Side-chain swaps in a minibinder against a Sphingobacteriaceae TPM domain protein

Target, a TPM domain-containing protein: MQILNSEEQEKIAHAISLAENMTSGEIRIVMERVCKDKDPIKRAVSYFGKLEMHNTVQRNGVLIYMAADDHVFAIIGDAGINERVEDDFWESTKELMAKSFRKGELTNGLIAGVHNVAKKLQHFYPRRSDDINELPNEVYFGDN

Starting binder, 66 residues: KKKEEFKKLKEKYKKIEKKRKKKGKSYRVLAFFFEYGGDDEDDVDFPVELTEEEMKELEEEAKKDQ

In silico complex, binder last:
């Protein structure tokens, strides 16, 4: 499974690290090649559980899922976020990422998406000096 | 081909919504389908709202497909 090389993975992990300095929300990326059963909602939900994304005090974790060969991605925010935001909260994040993905620029799109999520979360969940990083920053690669 | 996959997905999540007996805290999942090198004419937004119970059921369904 070689969707991203090690340099690309490091750039994305760095972007997540920078985003966590902006917000107390935790952000993770899951990538795989093919979306099993062609159901990206089920896949995103499965990884959200597998990675224990609801294991944050404020229920403010965000997962970005992508199946690169099936040209689909999904954004899921934990329940703490959803109760505070409008129905279209993720629309601009989606548009920003899709613009790069259509060009085949996966790393750039993921970095832009992470930054945009961090800016949006910063409004509701600003970083505090006593915050502890609750989840790992590296990109998780799925089985497909 | 992609139209048929999308139709099946809509039917699945419509059935889940119709079976929903209680409104609880919701997750909002935004899935987005695009085409490499295309314009936005082929893009499809697929927003889904799920209860905590529905999240668990989908997770359990995914485990069975292992």
């Amino acid at each position: 499974m070689q969707i991203l090389n090690s340099e690309e993975q490091e750039k994305i992990a760095h972007a997540i690290s920078l985003a966590e300095n902006m917000t107390s929300g935790e952000i993770r990326i899951v990538m795989e090649r093919v979306c099993k059963d062609k159901d990206p909602i089920k896949r995103a939900v499965s990884y959200f559980g597998k990675l224990e994304m609801h294991n944050t005090v404020q229920r403010n974790g965000v997962l970005i899922y992508m199946a690169a060969d099936d040209h689909v991605f999904a954004i899921i925010g934990d329940a703490g976020i959803n109760e505070r935001v409008e129905d279209d909260f993720w629309e601009s994040t989606k548009e920003l990422m899709a613009k790069s993905f259509r060009k085949g620029e996966l790393t750039n799109g993921l970095i832009a998406g992470v930054h945009n999520v961090a800016k949006k979360l910063q409004h509701f969940y600003p970083r505090r000096s006593d915050d502890i990083n609750e989840l790992p920053n590296e990109v998780y690669f799925g089985d497909n | 081909k992609k139209k048929e996959e999308f139709k099946k997905l809509k039917e699945k999540y419509k059935k889940i919504e119709k079976k929903r007996k209680k409104k609880g805290k919701s997750y909002r999942v935004l899935a987005f389908f695009f085409e490499y090198g295309g314009d936005d004419e082929d893009d499809v937004d697929f927003p889904v709202e799920l209860t905590e119970e529905e999240m668990k059921e989908l997770e359990e369904e995914a485990k069975k497909d292992q």

The binder's first strand pairs with the target's strand at F73 and I75, while its two helices sit near target D39, I41, K42 and V45. All structures are computed, and every effect on binding is judged from those models rather than measured. Each round applies its swaps to the running best binder and is compared with it.

Round 1 tries Y27V, R28T, G38Y and E61W. Y27 lies against target F48 and I76 and hydrogen-bonds to R59 and D78. R28 and E61 form salt bridges with target D87 and K42. Predicted affinity decreases. V27 touches only target D78 and both bridges disappear, so the combined losses probably matter.

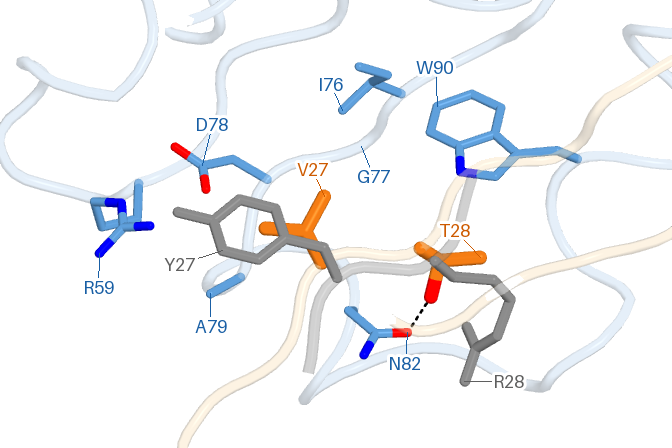
R28T and Y27V near target R59, I76, D78 and N82, with old side chains gray, new ones orange and target residues blue. These views use one predicted model apiece and draw its polar contacts as dashes; a bond that most other predictions lack is treated as absent in the text.

Round 2 brings K1S, K2R, S26T and F32S. The lysines make little contact, S26 bonds to target N82 through its backbone, and F32 rests on target F73, K94 and A98. Predicted binding is improved, and this becomes the running best. R2 reaches target D70, T26 adds a hydrogen bond to N82, and S32 keeps the strand pairing while leaving A98. The new contacts or the smaller residue could explain the gain.

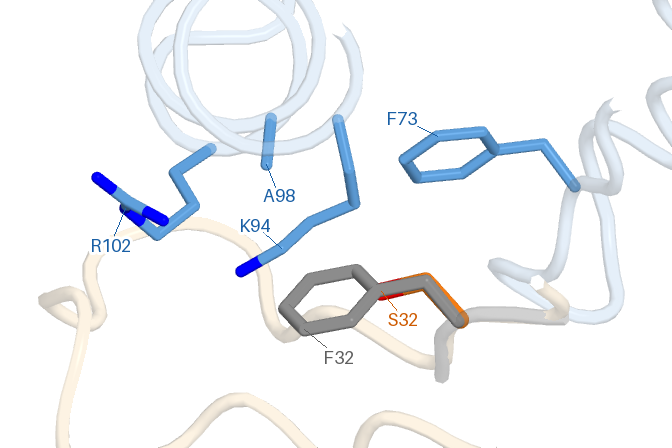
F32S beside target F73, K94 and A98.

In round 3 the swaps are E5L, R28E, D45W and L58V. R28 engages target N82, D87 and W90, D45 pairs with target K94, and L58 touches target K42 and V45. Predicted binding is unchanged, so nothing is kept. E28 retains a backbone bond to target G77, W45 lies on E91 and K94, and V58 keeps leucine's partners. The two lost salt bridges seem dispensable, or are offset by new packing.

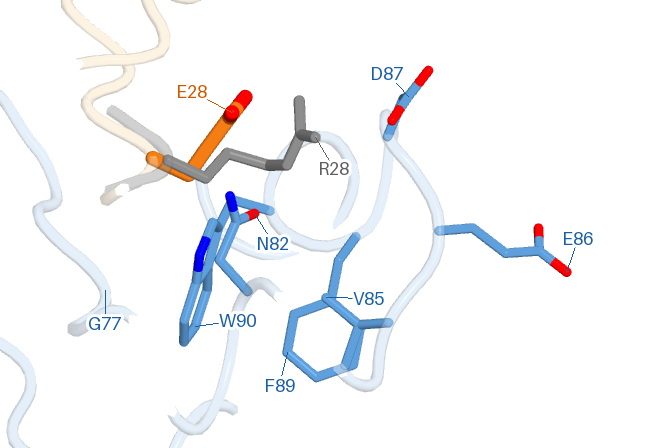
R28E near target G77, N82, D87 and W90.

Round 4 lengthens two side chains with V29L and D65E. V29 sits on target I41 and I76, and D65 pairs with target K42. The combination is predicted to impair binding. Both replacements keep their partners, so the contacts offer no clear explanation, though leucine may fit the strand less well than branched valine.

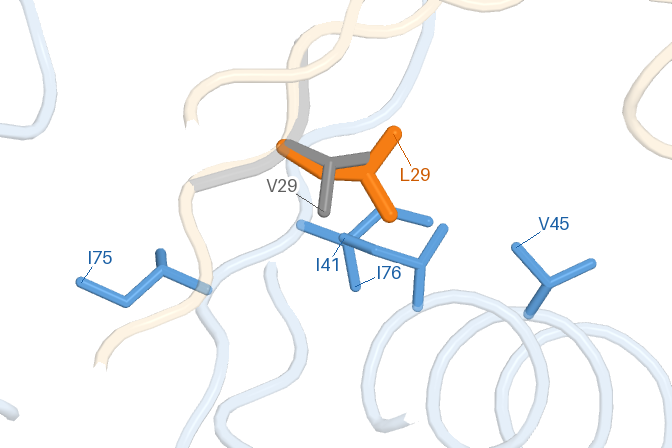
V29L beside target I41 and I76.

Round 5 combines L9Q, K12R, E35L and D43S. L9 touches target D39 and P40, K12 pairs with target D39, and D43 with target K94 and R102. Predicted affinity holds steady, and the swaps are dropped. Q9 bonds to the backbone of target D37 and R12 keeps its salt bridge. S43 loses steady contact, suggesting that this loop charge contributes little.

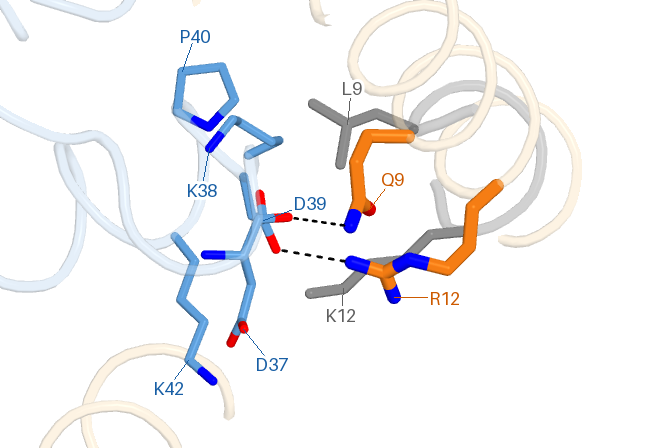
L9Q and K12R near target D37, D39 and P40.

Round 6 tests R28S and L50W. R28 spans target N82, D87 and W90, while L50 only brushes target I41 and V45. Predicted binding is reduced. S28 loses the D87 bridge, but so did E28 without a net cost. W50 settles against target I41, K42 and V45 as binder E61 loses K42, so its bulk may disturb the neighboring helix.

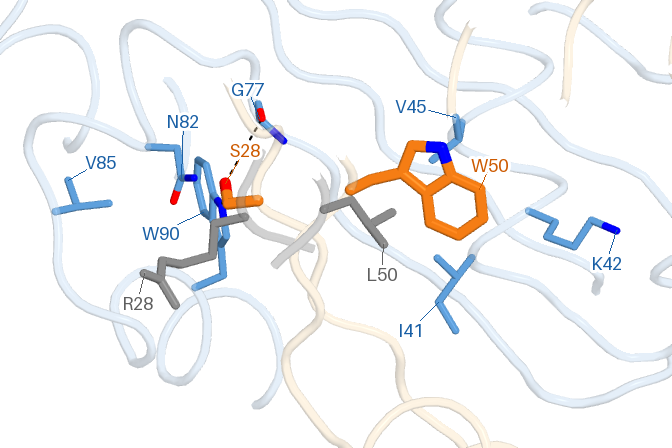
R28S and L50W with target I41, K42, V45, N82 and W90.

Round 7 makes F33Y and Y36D. F33 contacts target H71 and V72, and Y36 contacts target H71, F101 and G104. Predicted binding is unchanged, and neither is retained. Y33 keeps both partners while D36 keeps only H71, so a ring at 36 appears optional.

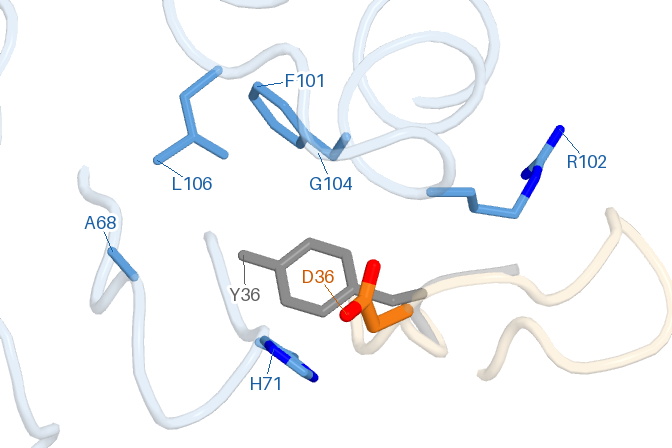
Y36D near target H71, F101 and G104.

Round 8 pairs L9E with S32F. L9 rests on target D39 and P40, and S32 on target F73 and K94. Predicted affinity decreases. E9 puts a negative charge beside target D39, a plausible source of repulsion. F32 regains target A98, but that brings no net benefit here.

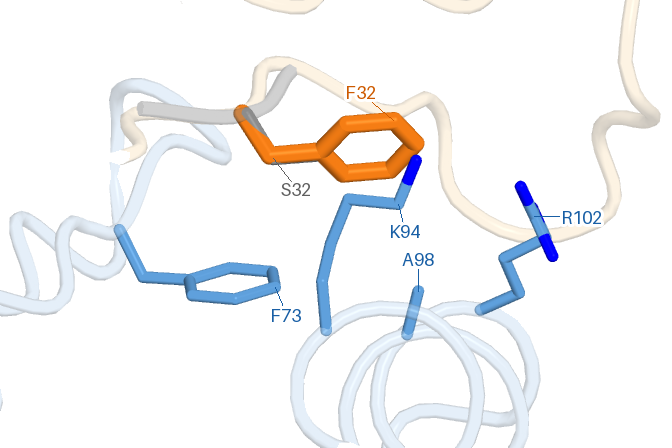
S32F beside target F73, K94 and A98.

Round 9 uses A31I, S32F, Y36L and E52V. A31 touches target I41, S32 touches F73 and K94, Y36 reaches H71, F101 and G104, and E52 pairs with target R59. These swaps are predicted to impair binding. I31 and F32 gain partners, L36 keeps only H71, and the R59 bridge goes. Crowding along the strand or the lost bridge could be responsible. Phenylalanine at 32 has now lost twice, though never alone.

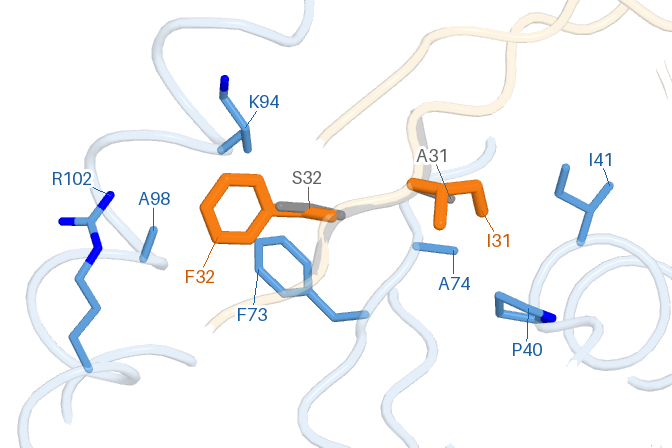
S32F and A31I near target P40, I41, F73, A74 and A98.

Round 10 introduces L9I and L30P. L9 contacts target D39 and P40, while L30 pairs with the backbone of target I75 and leans on W90, E91 and K94. Predicted binding is reduced. I9 trades target P40 for K38, and P30 keeps a bond to I75 but leaves E91 and K94. Proline lacks a backbone NH, which probably makes it a poor fit for a paired strand.

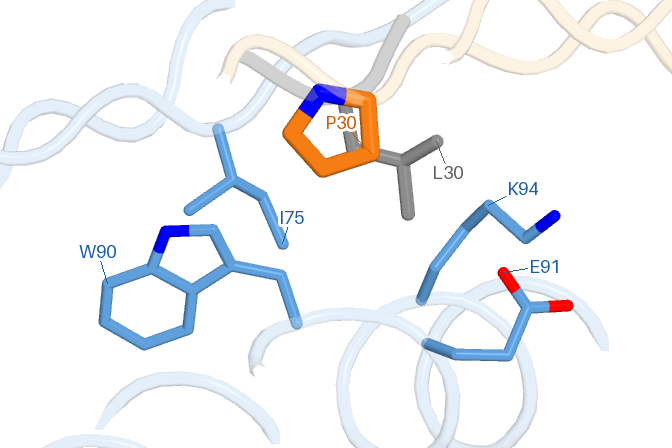
L30P near target I75, W90, E91 and K94.

In round 11, Y13H comes with L58I. Y13 hydrogen-bonds to target D39 and packs against it and I41, while L58 touches target K42 and V45. Predicted affinity decreases sharply. H13 hardly reaches D39, and binder K12 loses its bridge to that residue. Since I58 keeps its partners, as V58 did, the missing tyrosine is the likelier cause.

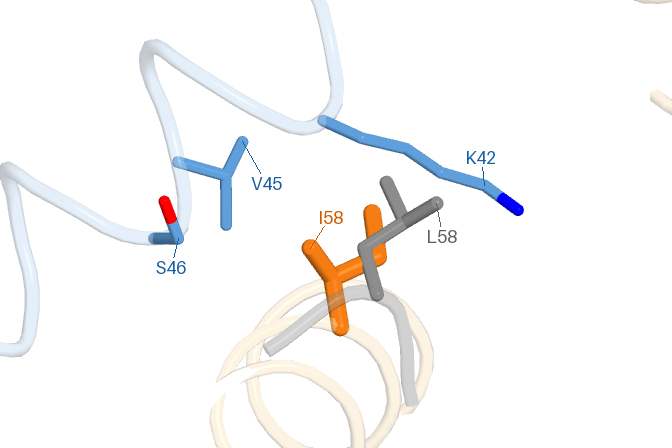
L58I beside target K42 and V45.

Round 12 tries F34W, D40H, E49Q and E59D. F34 nestles among target M66, H71, F73, F101 and R102. D40 lies near target E95, and E49 bonds to target N82 close to D87. Predicted binding is unchanged, so the running best stays. W34 adds target V72 and L106, H40 bonds to E95, and Q49 keeps N82. The contacts don't explain why these additions bring no gain.

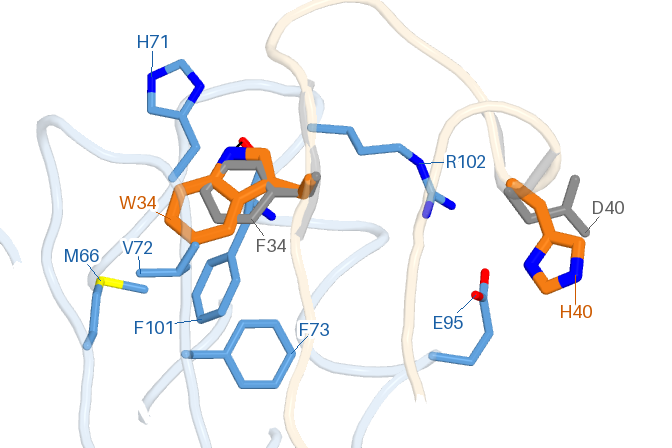
F34W and D40H near target M66, H71, F73, E95 and F101.

Round 13 makes K25L, R28K, E35D and E49S. K25 and E35 only graze the target, R28 pairs with target D87, and E49 bonds to target N82. Predicted affinity stays level, and the set is left behind. K28 preserves the bridge, L25 meets target A79, and D35 bonds to target H71. S49 gives up N82, so that bond seems unnecessary.

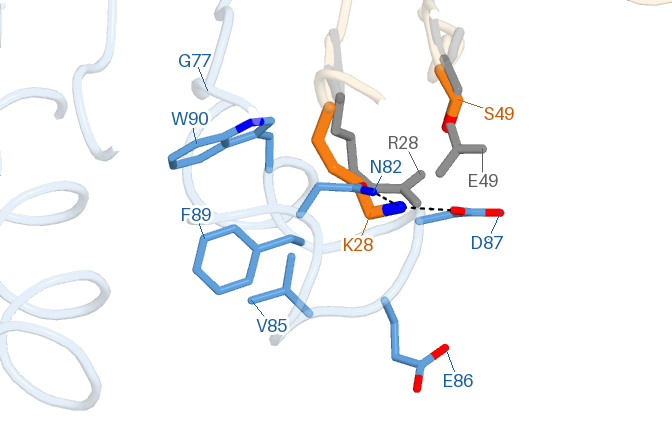
R28K and E49S near target N82, D87 and W90.

Round 14 combines V29Y and E49L. V29 sits on target I41 and I76, and E49 bonds to target N82. Predicted binding is greatly reduced. Y29 extends to target V45, binder Y27 comes off target F48 and I76, and L49 loses N82. Serine also lost that bond without a net penalty, so overfilling position 29 is the stronger suspect.

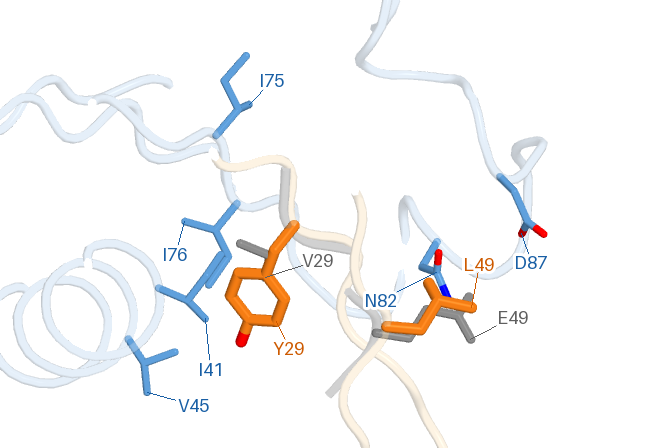
V29Y and E49L with target I41, V45, I76 and N82.

Round 15 tests D40P and P47E. D40 sits near the like-charged target E95, and P47 has no steady contact. The pair is predicted to improve binding and becomes the running best. Binder P40 rests on target R102, while E47 lies against target D88 and W90 and bonds to the backbone of W90 and E91. Those residues begin a helix, where free NH groups suit a carboxylate. Relief of repulsion at 40 may help too.

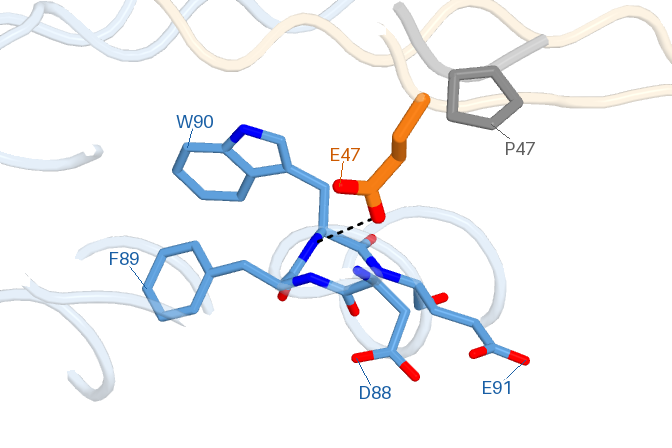
P47E near target D88, W90 and E91.

Round 16 applies R2K, T26G, P40D and E47V. R2 engages target D69, D70 and H71, and T26 bonds twice to N82. Binder P40 touches target R102, and E47 bonds to target W90 and E91. Predicted affinity decreases. K2 keeps the D70 salt bridge, but G26 loses a bond, D40 is back beside E95, and V47 cannot cap the helix. Undoing the previous gains probably contributes.

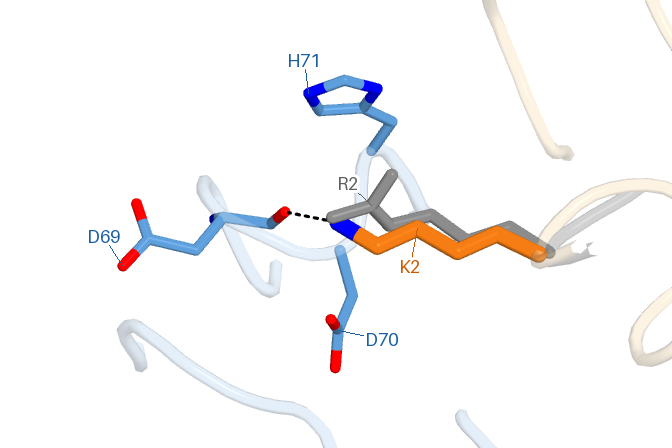
R2K near target D69, D70 and H71.

Round 17 pairs F34W with Y36I. F34 occupies the patch around target M66, F73 and F101, and Y36 spreads over target A68, H71, F101, G104 and L106. Predicted binding is unchanged, and neither swap is kept. W34 trades M66 for L106 and I36 touches only H71, again suggesting latitude at both positions.

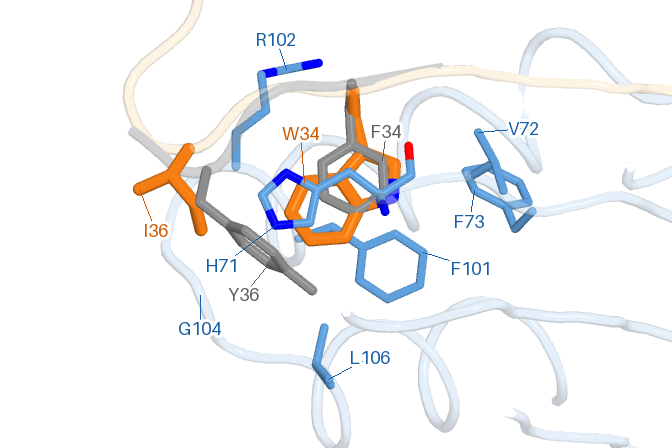
F34W and Y36I near target H71, F73, F101 and L106.

The overall best comes from round 15 and carries K1S, K2R, S26T, F32S, D40P and P47E. Its interface is confidently modelled, and its predicted binding is far better than at the start.

Final binder: SRKEEFKKLKEKYKKIEKKRKKKGKTYRVLASFFEYGGDPEDDVDFEVELTEEEMKELEEEAKKDQ

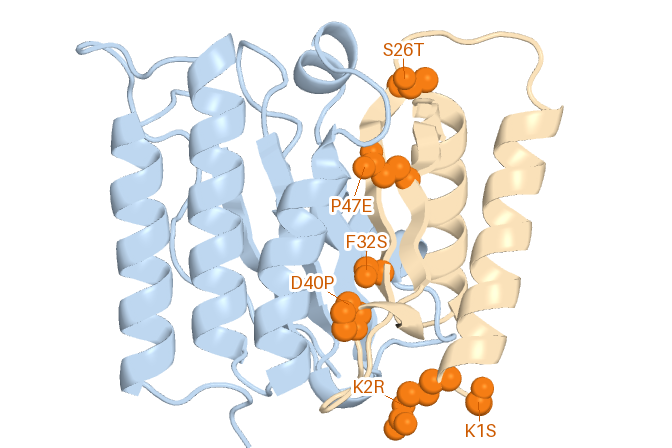
The final complex, with the target pale blue, the binder pale orange and side chains that differ from the start as orange spheres.

No swap was tested alone, so the preferences are inferences. The predictions favor a binder strand paired with target F73, I75 and G77, with compact valine at 29 facing target I41 and I76, leucine at 30 against W90, and small residues at 31 and 32. Around it, they favor tyrosine at 13 for target D39, tyrosine at 27 for F48 and R59, threonine at 26 for N82, and an aromatic at 34 for the F101 patch. Glutamate at 47 suits the helix start at target W90, with proline at 40 by R102 and a basic residue at 2 by D70.

Binder positions 28 and 36 appear more forgiving despite their many contacts. The models argue against bulk at 29 or 50, proline at 30, shortening Y13, and an acid at 9 beside target D39.